# Nanobody substitutions against a DUF1611 domain-containing protein

The target is a bacterial DUF1611 domain-containing protein: MTPRLRVVDSITELRPGLDAGCLAVSGSHGGISSAQYAWAARPLLAVFNDAGVGKDRAGLAALPFLQGHGIAACTVGHHSARIGEARSTLDEGVISHCNERALALGAAPGQACAALIERLMGGAG

The starting nanobody, numbered sequentially rather than by an antibody scheme, is: EVQLVESGGGLVQAGESLRLSCAASGSLADAFAVGWYRQPPGKQREGVAAIFRSGYIDYAESVKGRFAISKANAKNTVYLQMNSLRPEDTAVYYCKVVGVNGVYWGQGTQVTVSS

Modelled complex:
């Protein structure tokens, strides 16, 4: 079964109960508030902008949070995609960080976000 | 719904070239990705090459420098130029289109490369 693709400028646009199991590509930072919205929607994978990582790795906080809730998550590098623009995350983003569940799906730092999404949408494993 | 029809496959000798075509029944201009996968005998289907909406092109490492993907939006067609073919390139080649509303596959075209 091919997961649905949701391309949302803000992770808050995911719809709990309706978007479960989707590939969520967002323009949101990878902070804890973004993680909580992604958790509520239960995507198969959530992609965020690392926002330059930030103080105390705040732009990556979603990764361990979602890992603990069984959700794959990764970020694109802030230099590769415009924050707040999901189309930029998808079309131009380069993966910068991954939690373990995202690694298990085949995500890897340095990979084009578009290539990851294309593969997860009906590609052979 | 988009229908995809591959053509251009066949039997060739190692070192020769083939050009595959994939004709789509609808527009490819706004497709997120268009590309080629292949299934070698007894193996899982694997990605070969893809063109993304941004213009980014991705190739499997085993075909870099030998294969070239291109797209003619006016003809709703994607091509795969396969040069310096090796027996290991023997596979059924499938066209794939990833759109907003779904993923579409062609029925495949056989490429056989003899040594």
């Amino acid at each position: 079964m091919t997961p649905r693709l949701r391309v949302v400028d803000s992770i808050t646009e995911l719809r709990p109960g309706l978007d479960a199991g989707c590939l969520a590509v967002s323009g949101s930072h990878g902070g804890i508030s973004s993680a909580q919205y992604a958790w509520a929607a239960r995507p198969l994978l959530a992609v965020f902008n690392d926002a330059g990582v930030g103080k105390d790795r705040a732009g990556l906080a979603a990764l361990p949070f979602l890992q603990g809730h069984g959700i794959a998550a990764c970020t694109v590098g802030h230099h590769s995609a415009r924050i707040g623009e999901a189309r930029s995350t998808l079309d131009e983003g380069v993966i910068s960080h991954c939690n373990e569940r995202a690694l298990a799906l085949g995500a890897a730092p340095g990979q084009a976000c578009a290539a990851l999404i294309e593969r997860l949408m009906g590609g052979a494993g | 719904e988009v229908q995809l029809v591959e053509s251009g496959g066949g039997l060739v000798q190692a070192g020769e070239s083939l050009r595959l075509s994939c004709a789509a029944s609808g527009s490819l201009a706004d497709a997120f990705a268009v590309g080629w996968y292949r299934q070698p005998p007894g193996k899982q289907r694997e990605g070969v090459a893809a063109i993304f909406r941004s213009g980014y092109i991705d190739y499997a490492e085993s075909v870099k420098g030998r294969f070239a993907i291109s797209k003619a939006n006016a003809k709703n067609t994607v091509y795969l130029q396969m040069n310096s073919l090796r027996p290991e390139d023997t596979a059924v080649y499938y066209c794939k289109v990833v759109g907003v509303n779904g993923v579409y596959w062609g029925q495949g075209t056989q490429v056989t490369v003899s040594s």

All structures and binding changes here are computational predictions, not experimental observations.

## 1. p.Arg53Trp

Q: Where does p.Arg53Trp, in the binder's CDR2, land relative to the template, the best design so far?

A: Far below it in predicted binding. Arg53 forms a salt bridge with target Asp91 and lies against target Arg87 despite their like charges. Tryptophan cannot keep that bridge, and its bulk may suit this charged patch poorly. The variant cannot be placed reliably on the target.

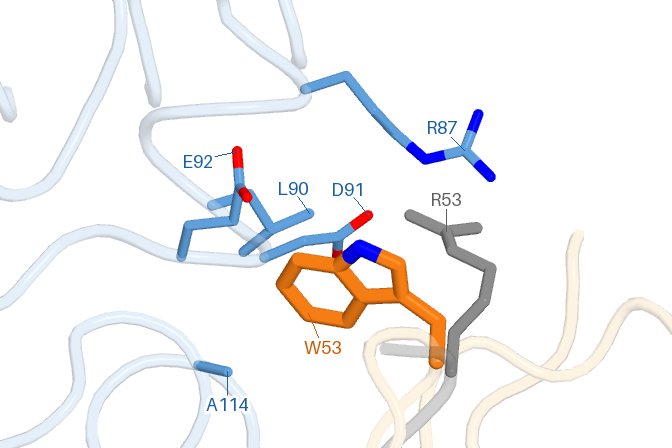
p.Arg53Trp laid onto the earlier pose near target Arg87 and Asp91, with the old side chain gray, the new one orange and target residues blue. Dashes in these pictures mark polar contacts in a single prediction; the discussion ignores those that don't recur across predictions.

## 2. p.Tyr56Phe

Q: Does p.Tyr56Phe, in CDR2, bind better or worse than the template?

A: Neither; the prediction is about the same, and Tyr56 stays. Both rings rest against target Ala112, so the hydroxyl appears to contribute little.

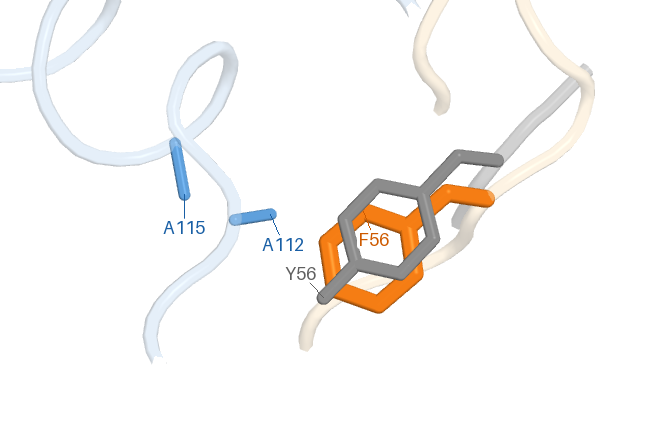
p.Tyr56Phe with target Ala112 and Ala115.

## 3. p.Phe52Ile

Q: How would you characterise the effect of p.Phe52Ile, in CDR2?

A: Strongly unfavourable in the model. Phe52 covers target Ala114, Ala115 and Glu118 on one helix. Small alanines leave room for a flat ring, a space that branched isoleucine probably cannot fill. No dependable binding position emerges.

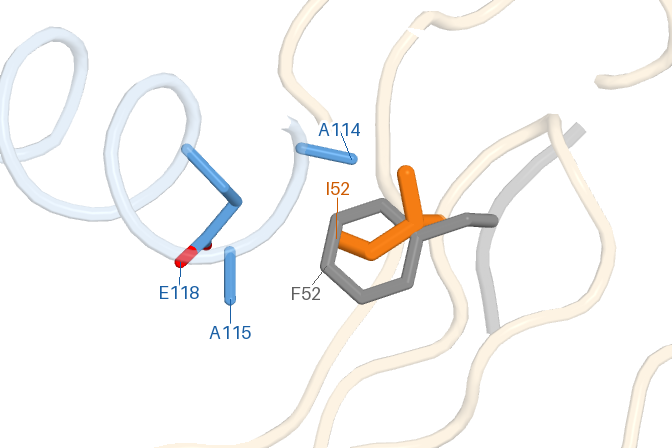
p.Phe52Ile with target Ala114, Ala115 and Glu118.

## 4. p.Val100Glu

Q: Where does p.Val100Glu, in CDR3, stand against the template?

A: Above it in predicted binding, so it becomes the template. Neither valine nor glutamate touches the target consistently here, and the contacts leave the gain unexplained.

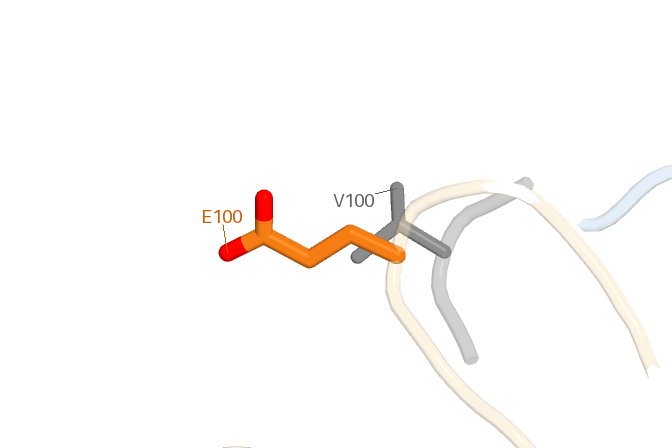
p.Val100Glu, with no target residue near enough to draw.

## 5. p.Phe52Ile

Q: With Glu100 in place, does p.Phe52Ile bind better or worse than the template?

A: Much worse, by prediction. The ring against target Ala114, Ala115 and Glu118 is again removed, and the complex again becomes uncertain. The CDR3 substitution does not compensate.

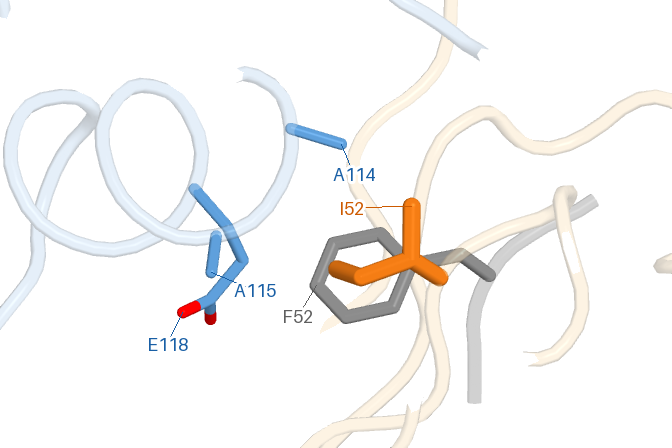
p.Phe52Ile with target Ala114, Ala115 and Glu118.

## 6. p.Tyr56Arg

Q: What effect does p.Tyr56Arg have on binding?

A: A favourable one in the model, and Arg56 joins Glu100 in the template. Arginine keeps tyrosine's contact with target Ala112, plausibly through its long, partly nonpolar side chain. No new salt bridge appears, so the contacts do not reveal why it does better.

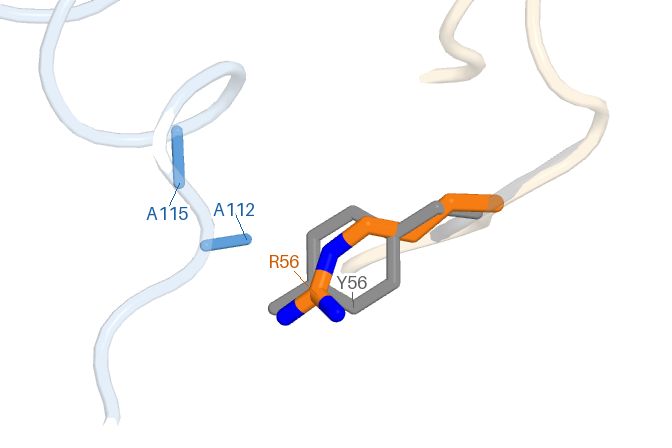
p.Tyr56Arg with target Ala112 and Ala115.

## 7. p.Lys96Asn

Q: Where does p.Lys96Asn, at the base of CDR3, land?

A: Far below the template in predicted binding. Lys96 makes a salt bridge with target Glu118 and hydrogen bonds to the backbone of target Glu118 and Met121. Asparagine is neutral and probably too short to reach these partners. The model finds no convincing arrangement for the pair of proteins.

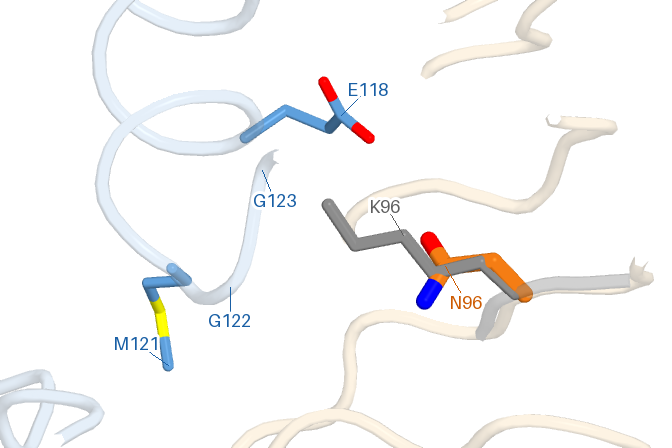
p.Lys96Asn laid onto the earlier pose near target Glu118 and Met121.

## 8. p.Ser54Tyr

Q: Is p.Ser54Tyr, in CDR2, a better or worse binder than the template?

A: Predicted binding drops sharply. The small Ser54 sits against target Asp91, the same residue that binder Arg53 engages. A tyrosine ring may simply crowd this spot, though the variant's placement is too uncertain to show a clash.

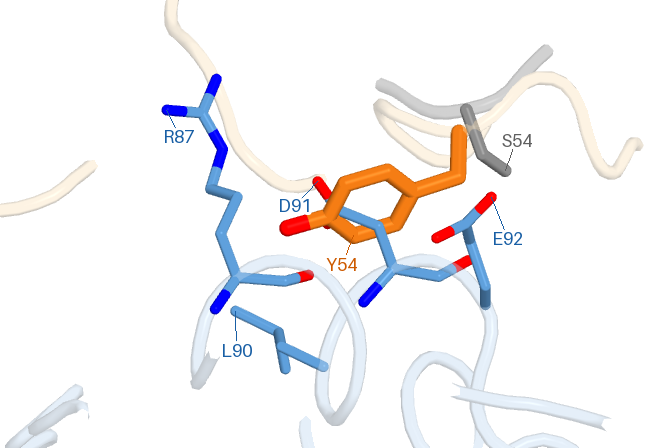
p.Ser54Tyr laid onto the earlier pose near target Leu90 and Asp91.

## 9. p.Arg56Ile

Q: How does p.Arg56Ile affect binding?

A: Unfavourably, the model predicts, so Arg56 stays. Isoleucine loses steady contact with target Ala112, perhaps because it lacks arginine's reach. Binder Ser54 gains a hydrogen bond to the backbone of target Asp91, but that is evidently not enough.

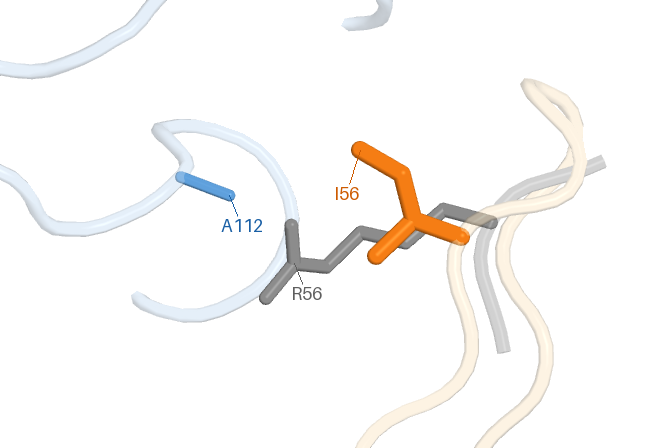
p.Arg56Ile with target Ala112.

## 10. p.Arg53His

Q: Where does p.Arg53His fall relative to the template?

A: Below it in predicted binding. Histidine hydrogen bonds to target Arg87 and Asp91, but the salt bridge is gone, and binder Arg56 loses target Ala112. Contacts also shift along the target's tail: binder Tyr37 trades Gly123 for Ala124, Lys96 bonds to the Gly123 backbone, and Val103 meets Gly122.

Histidine's polar contacts may explain why it costs less than tryptophan does. Both results suggest that arginine's pairing with Asp91 is worth the nearby like charge.

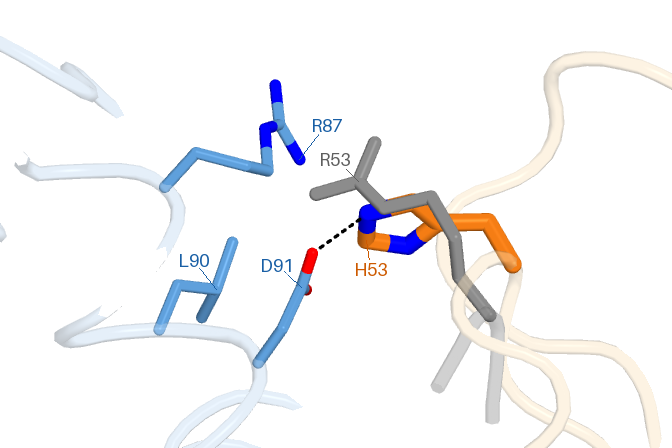
p.Arg53His with target Arg87, Leu90 and Asp91.

## 11. p.Phe52Leu

Q: Does p.Phe52Leu bind better or worse than the template?

A: Far worse, according to the model. Without the ring over target Ala114, Ala115 and Glu118, the binder has no well-defined position. Leucine and isoleucine are both hydrophobic, so phenylalanine's size and flat shape are probably what matter.

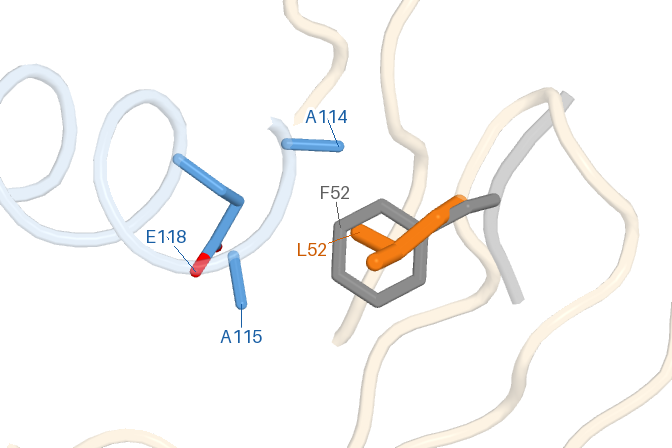
p.Phe52Leu with target Ala114, Ala115 and Glu118.

## 12. p.Arg56Gln

Q: What does p.Arg56Gln do to binding?

A: Predicted binding suffers. Glutamine only grazes target Ala112, whereas arginine, tyrosine and phenylalanine all rest against it. Together with isoleucine, this suggests that the position needs a long or large side chain. Charge might give arginine its further edge, but no variant isolates that.

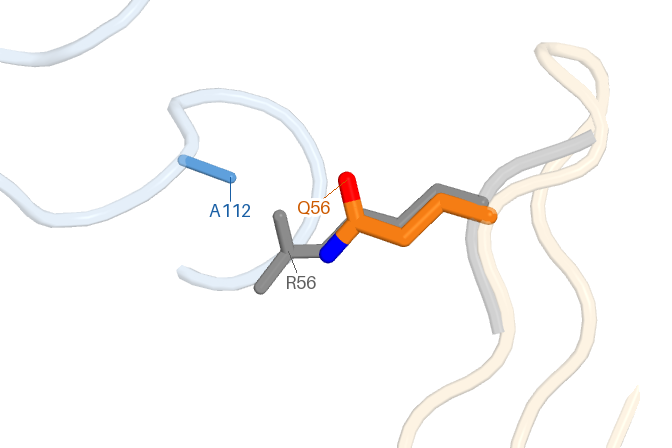
p.Arg56Gln with target Ala112.

## 13. p.Val98Leu

Q: Where does p.Val98Leu, in CDR3, land?

A: Far below the template in predicted binding. Leucine keeps valine's contact with target Met121 and adds Glu118, while binder Trp105 picks up target Gly122. However, binder Lys96 loses its hydrogen bond to the Met121 backbone, and Tyr37 loses target Gly123. The larger side chain may disturb the polar network beside it, so an added contact need not be a benefit.

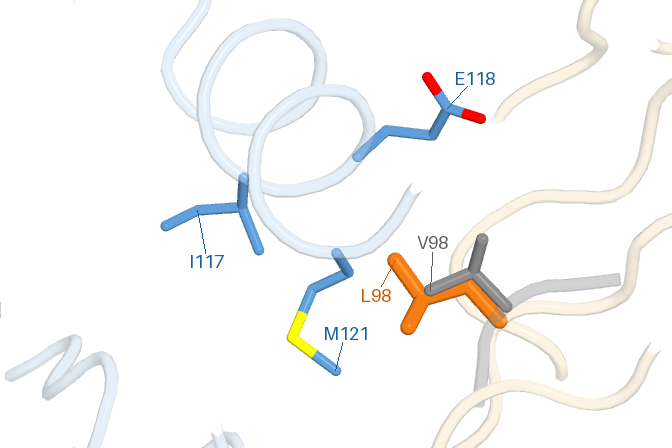
p.Val98Leu with target Ile117, Glu118 and Met121.

## 14. p.Ala33Glu

Q: Would p.Ala33Glu, in CDR1, bind better or worse than the template?

A: Much worse, by prediction. Ala33 lies against target Glu118, so the substitution likely puts two negative charges together in a tight space. With no trustworthy model of the variant complex, repulsion and crowding cannot be told apart.

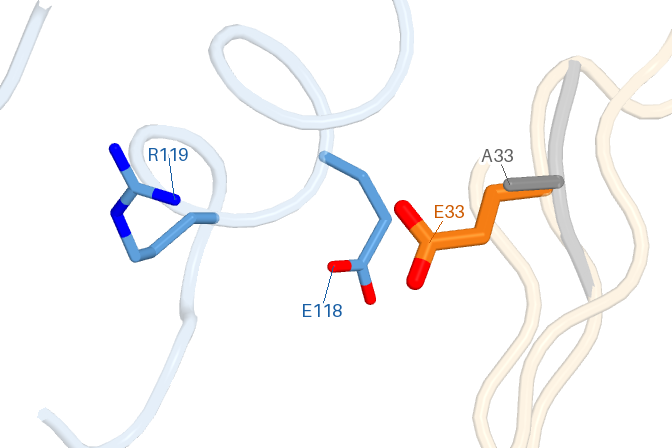
p.Ala33Glu laid onto the earlier pose near target Glu118 and Arg119.

## 15. p.Gly99Phe

Q: How would you characterise the effect of p.Gly99Phe, in CDR3?

A: Favourable: predicted binding improves, and Phe99 enters the template. The ring only brushes target Met121, as glycine did, but neighbouring binder Glu100 now touches Leu5 on a target strand. Replacing a flexible glycine may settle the loop in a useful shape, making the gain indirect.

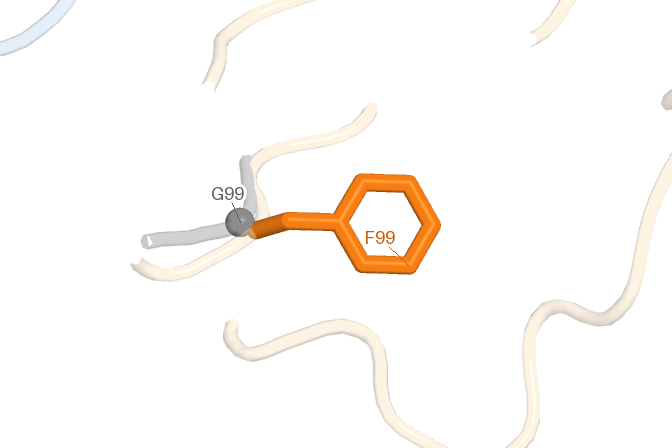
p.Gly99Phe, with no target residue near enough to draw.

## 16. p.Lys96Trp

Q: Where does p.Lys96Trp stand against the template?

A: Far below it in predicted binding, with no reliable placement on the target. Tryptophan cannot reproduce lysine's salt bridge to target Glu118 and is ill suited to its backbone bonds with Glu118 and Met121. Since small asparagine and large tryptophan both fare so poorly, the site probably needs a positive charge on a long, slender side chain.

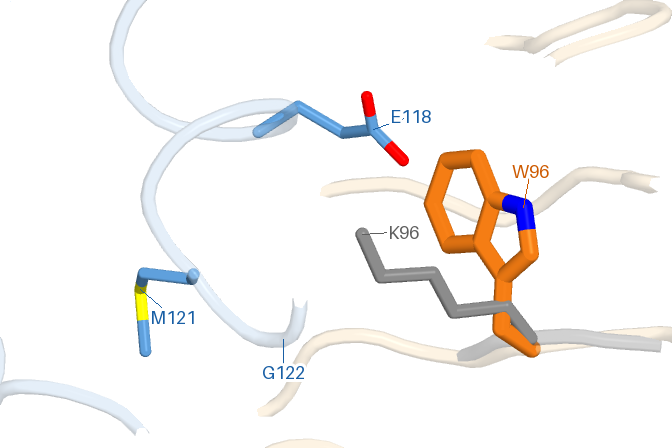
p.Lys96Trp laid onto the earlier pose near target Glu118 and Met121.

## 17. p.Leu28Ile

Q: Does p.Leu28Ile, in CDR1, bind better or worse than the template?

A: Neither; predicted binding is about the same, and Leu28 stays. These similar side chains both lack lasting contact with the target, which fits a neutral result.

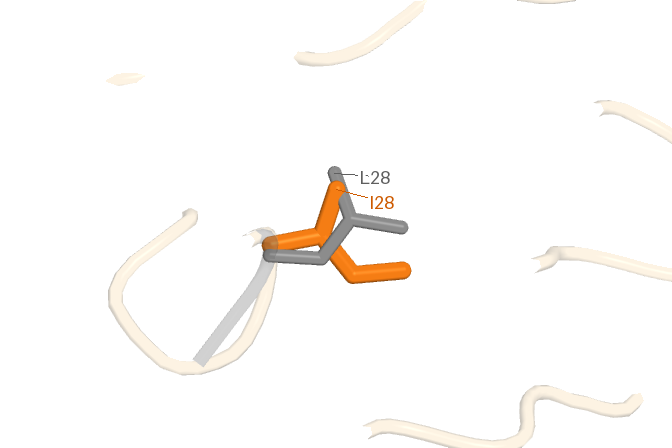
p.Leu28Ile, with no target residue near enough to draw.

## What the target wants

The best design carries p.Tyr56Arg, p.Gly99Phe and p.Val100Glu, and is predicted to bind far better than the starting nanobody, with a confidently modelled interface: EVQLVESGGGLVQAGESLRLSCAASGSLADAFAVGWYRQPPGKQREGVAAIFRSGRIDYAESVKGRFAISKANAKNTVYLQMNSLRPEDTAVYYCKVVFENGVYWGQGTQVTVSS

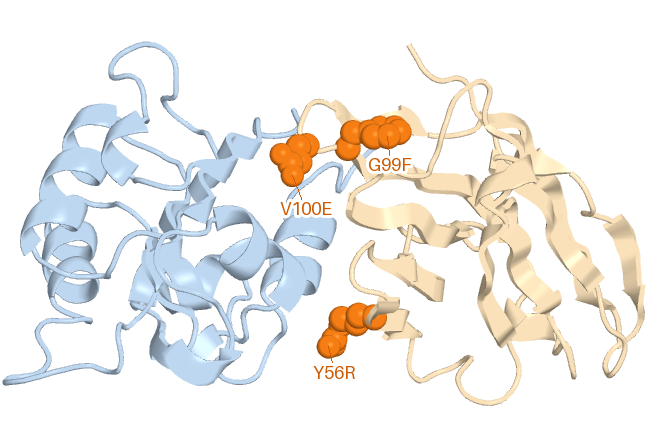
The final complex, with the target pale blue, the binder pale orange and the side chains that differ from the start as orange spheres.

The predictions favour a binder organised around target Glu118. Binder Lys96 supplies the positive charge and backbone hydrogen bonds, and Phe52 supplies a flat ring over target Ala114 and Ala115. Two binder residues that were never varied complete this core: framework Tyr37 hydrogen bonds to Glu118, and Phe32 covers target Leu90, Ala114, Ile117 and Glu118.

Beside the core, the predictions favour binder Arg53 paired with target Asp91, and a side chain at binder position 56 that reaches target Ala112, with arginine the best tried. In CDR3 they favour a compact Val98 against target Met121, followed by Phe99 and Glu100, the last of which touches target Leu5 and Val7 in the final model.

They argue against removing the positive charge at binder position 53 or 96, replacing Phe52 with isoleucine or leucine, shortening Arg56 to isoleucine or glutamine, enlarging Ser54 or Val98, and placing an acid at position 33, next to target Glu118.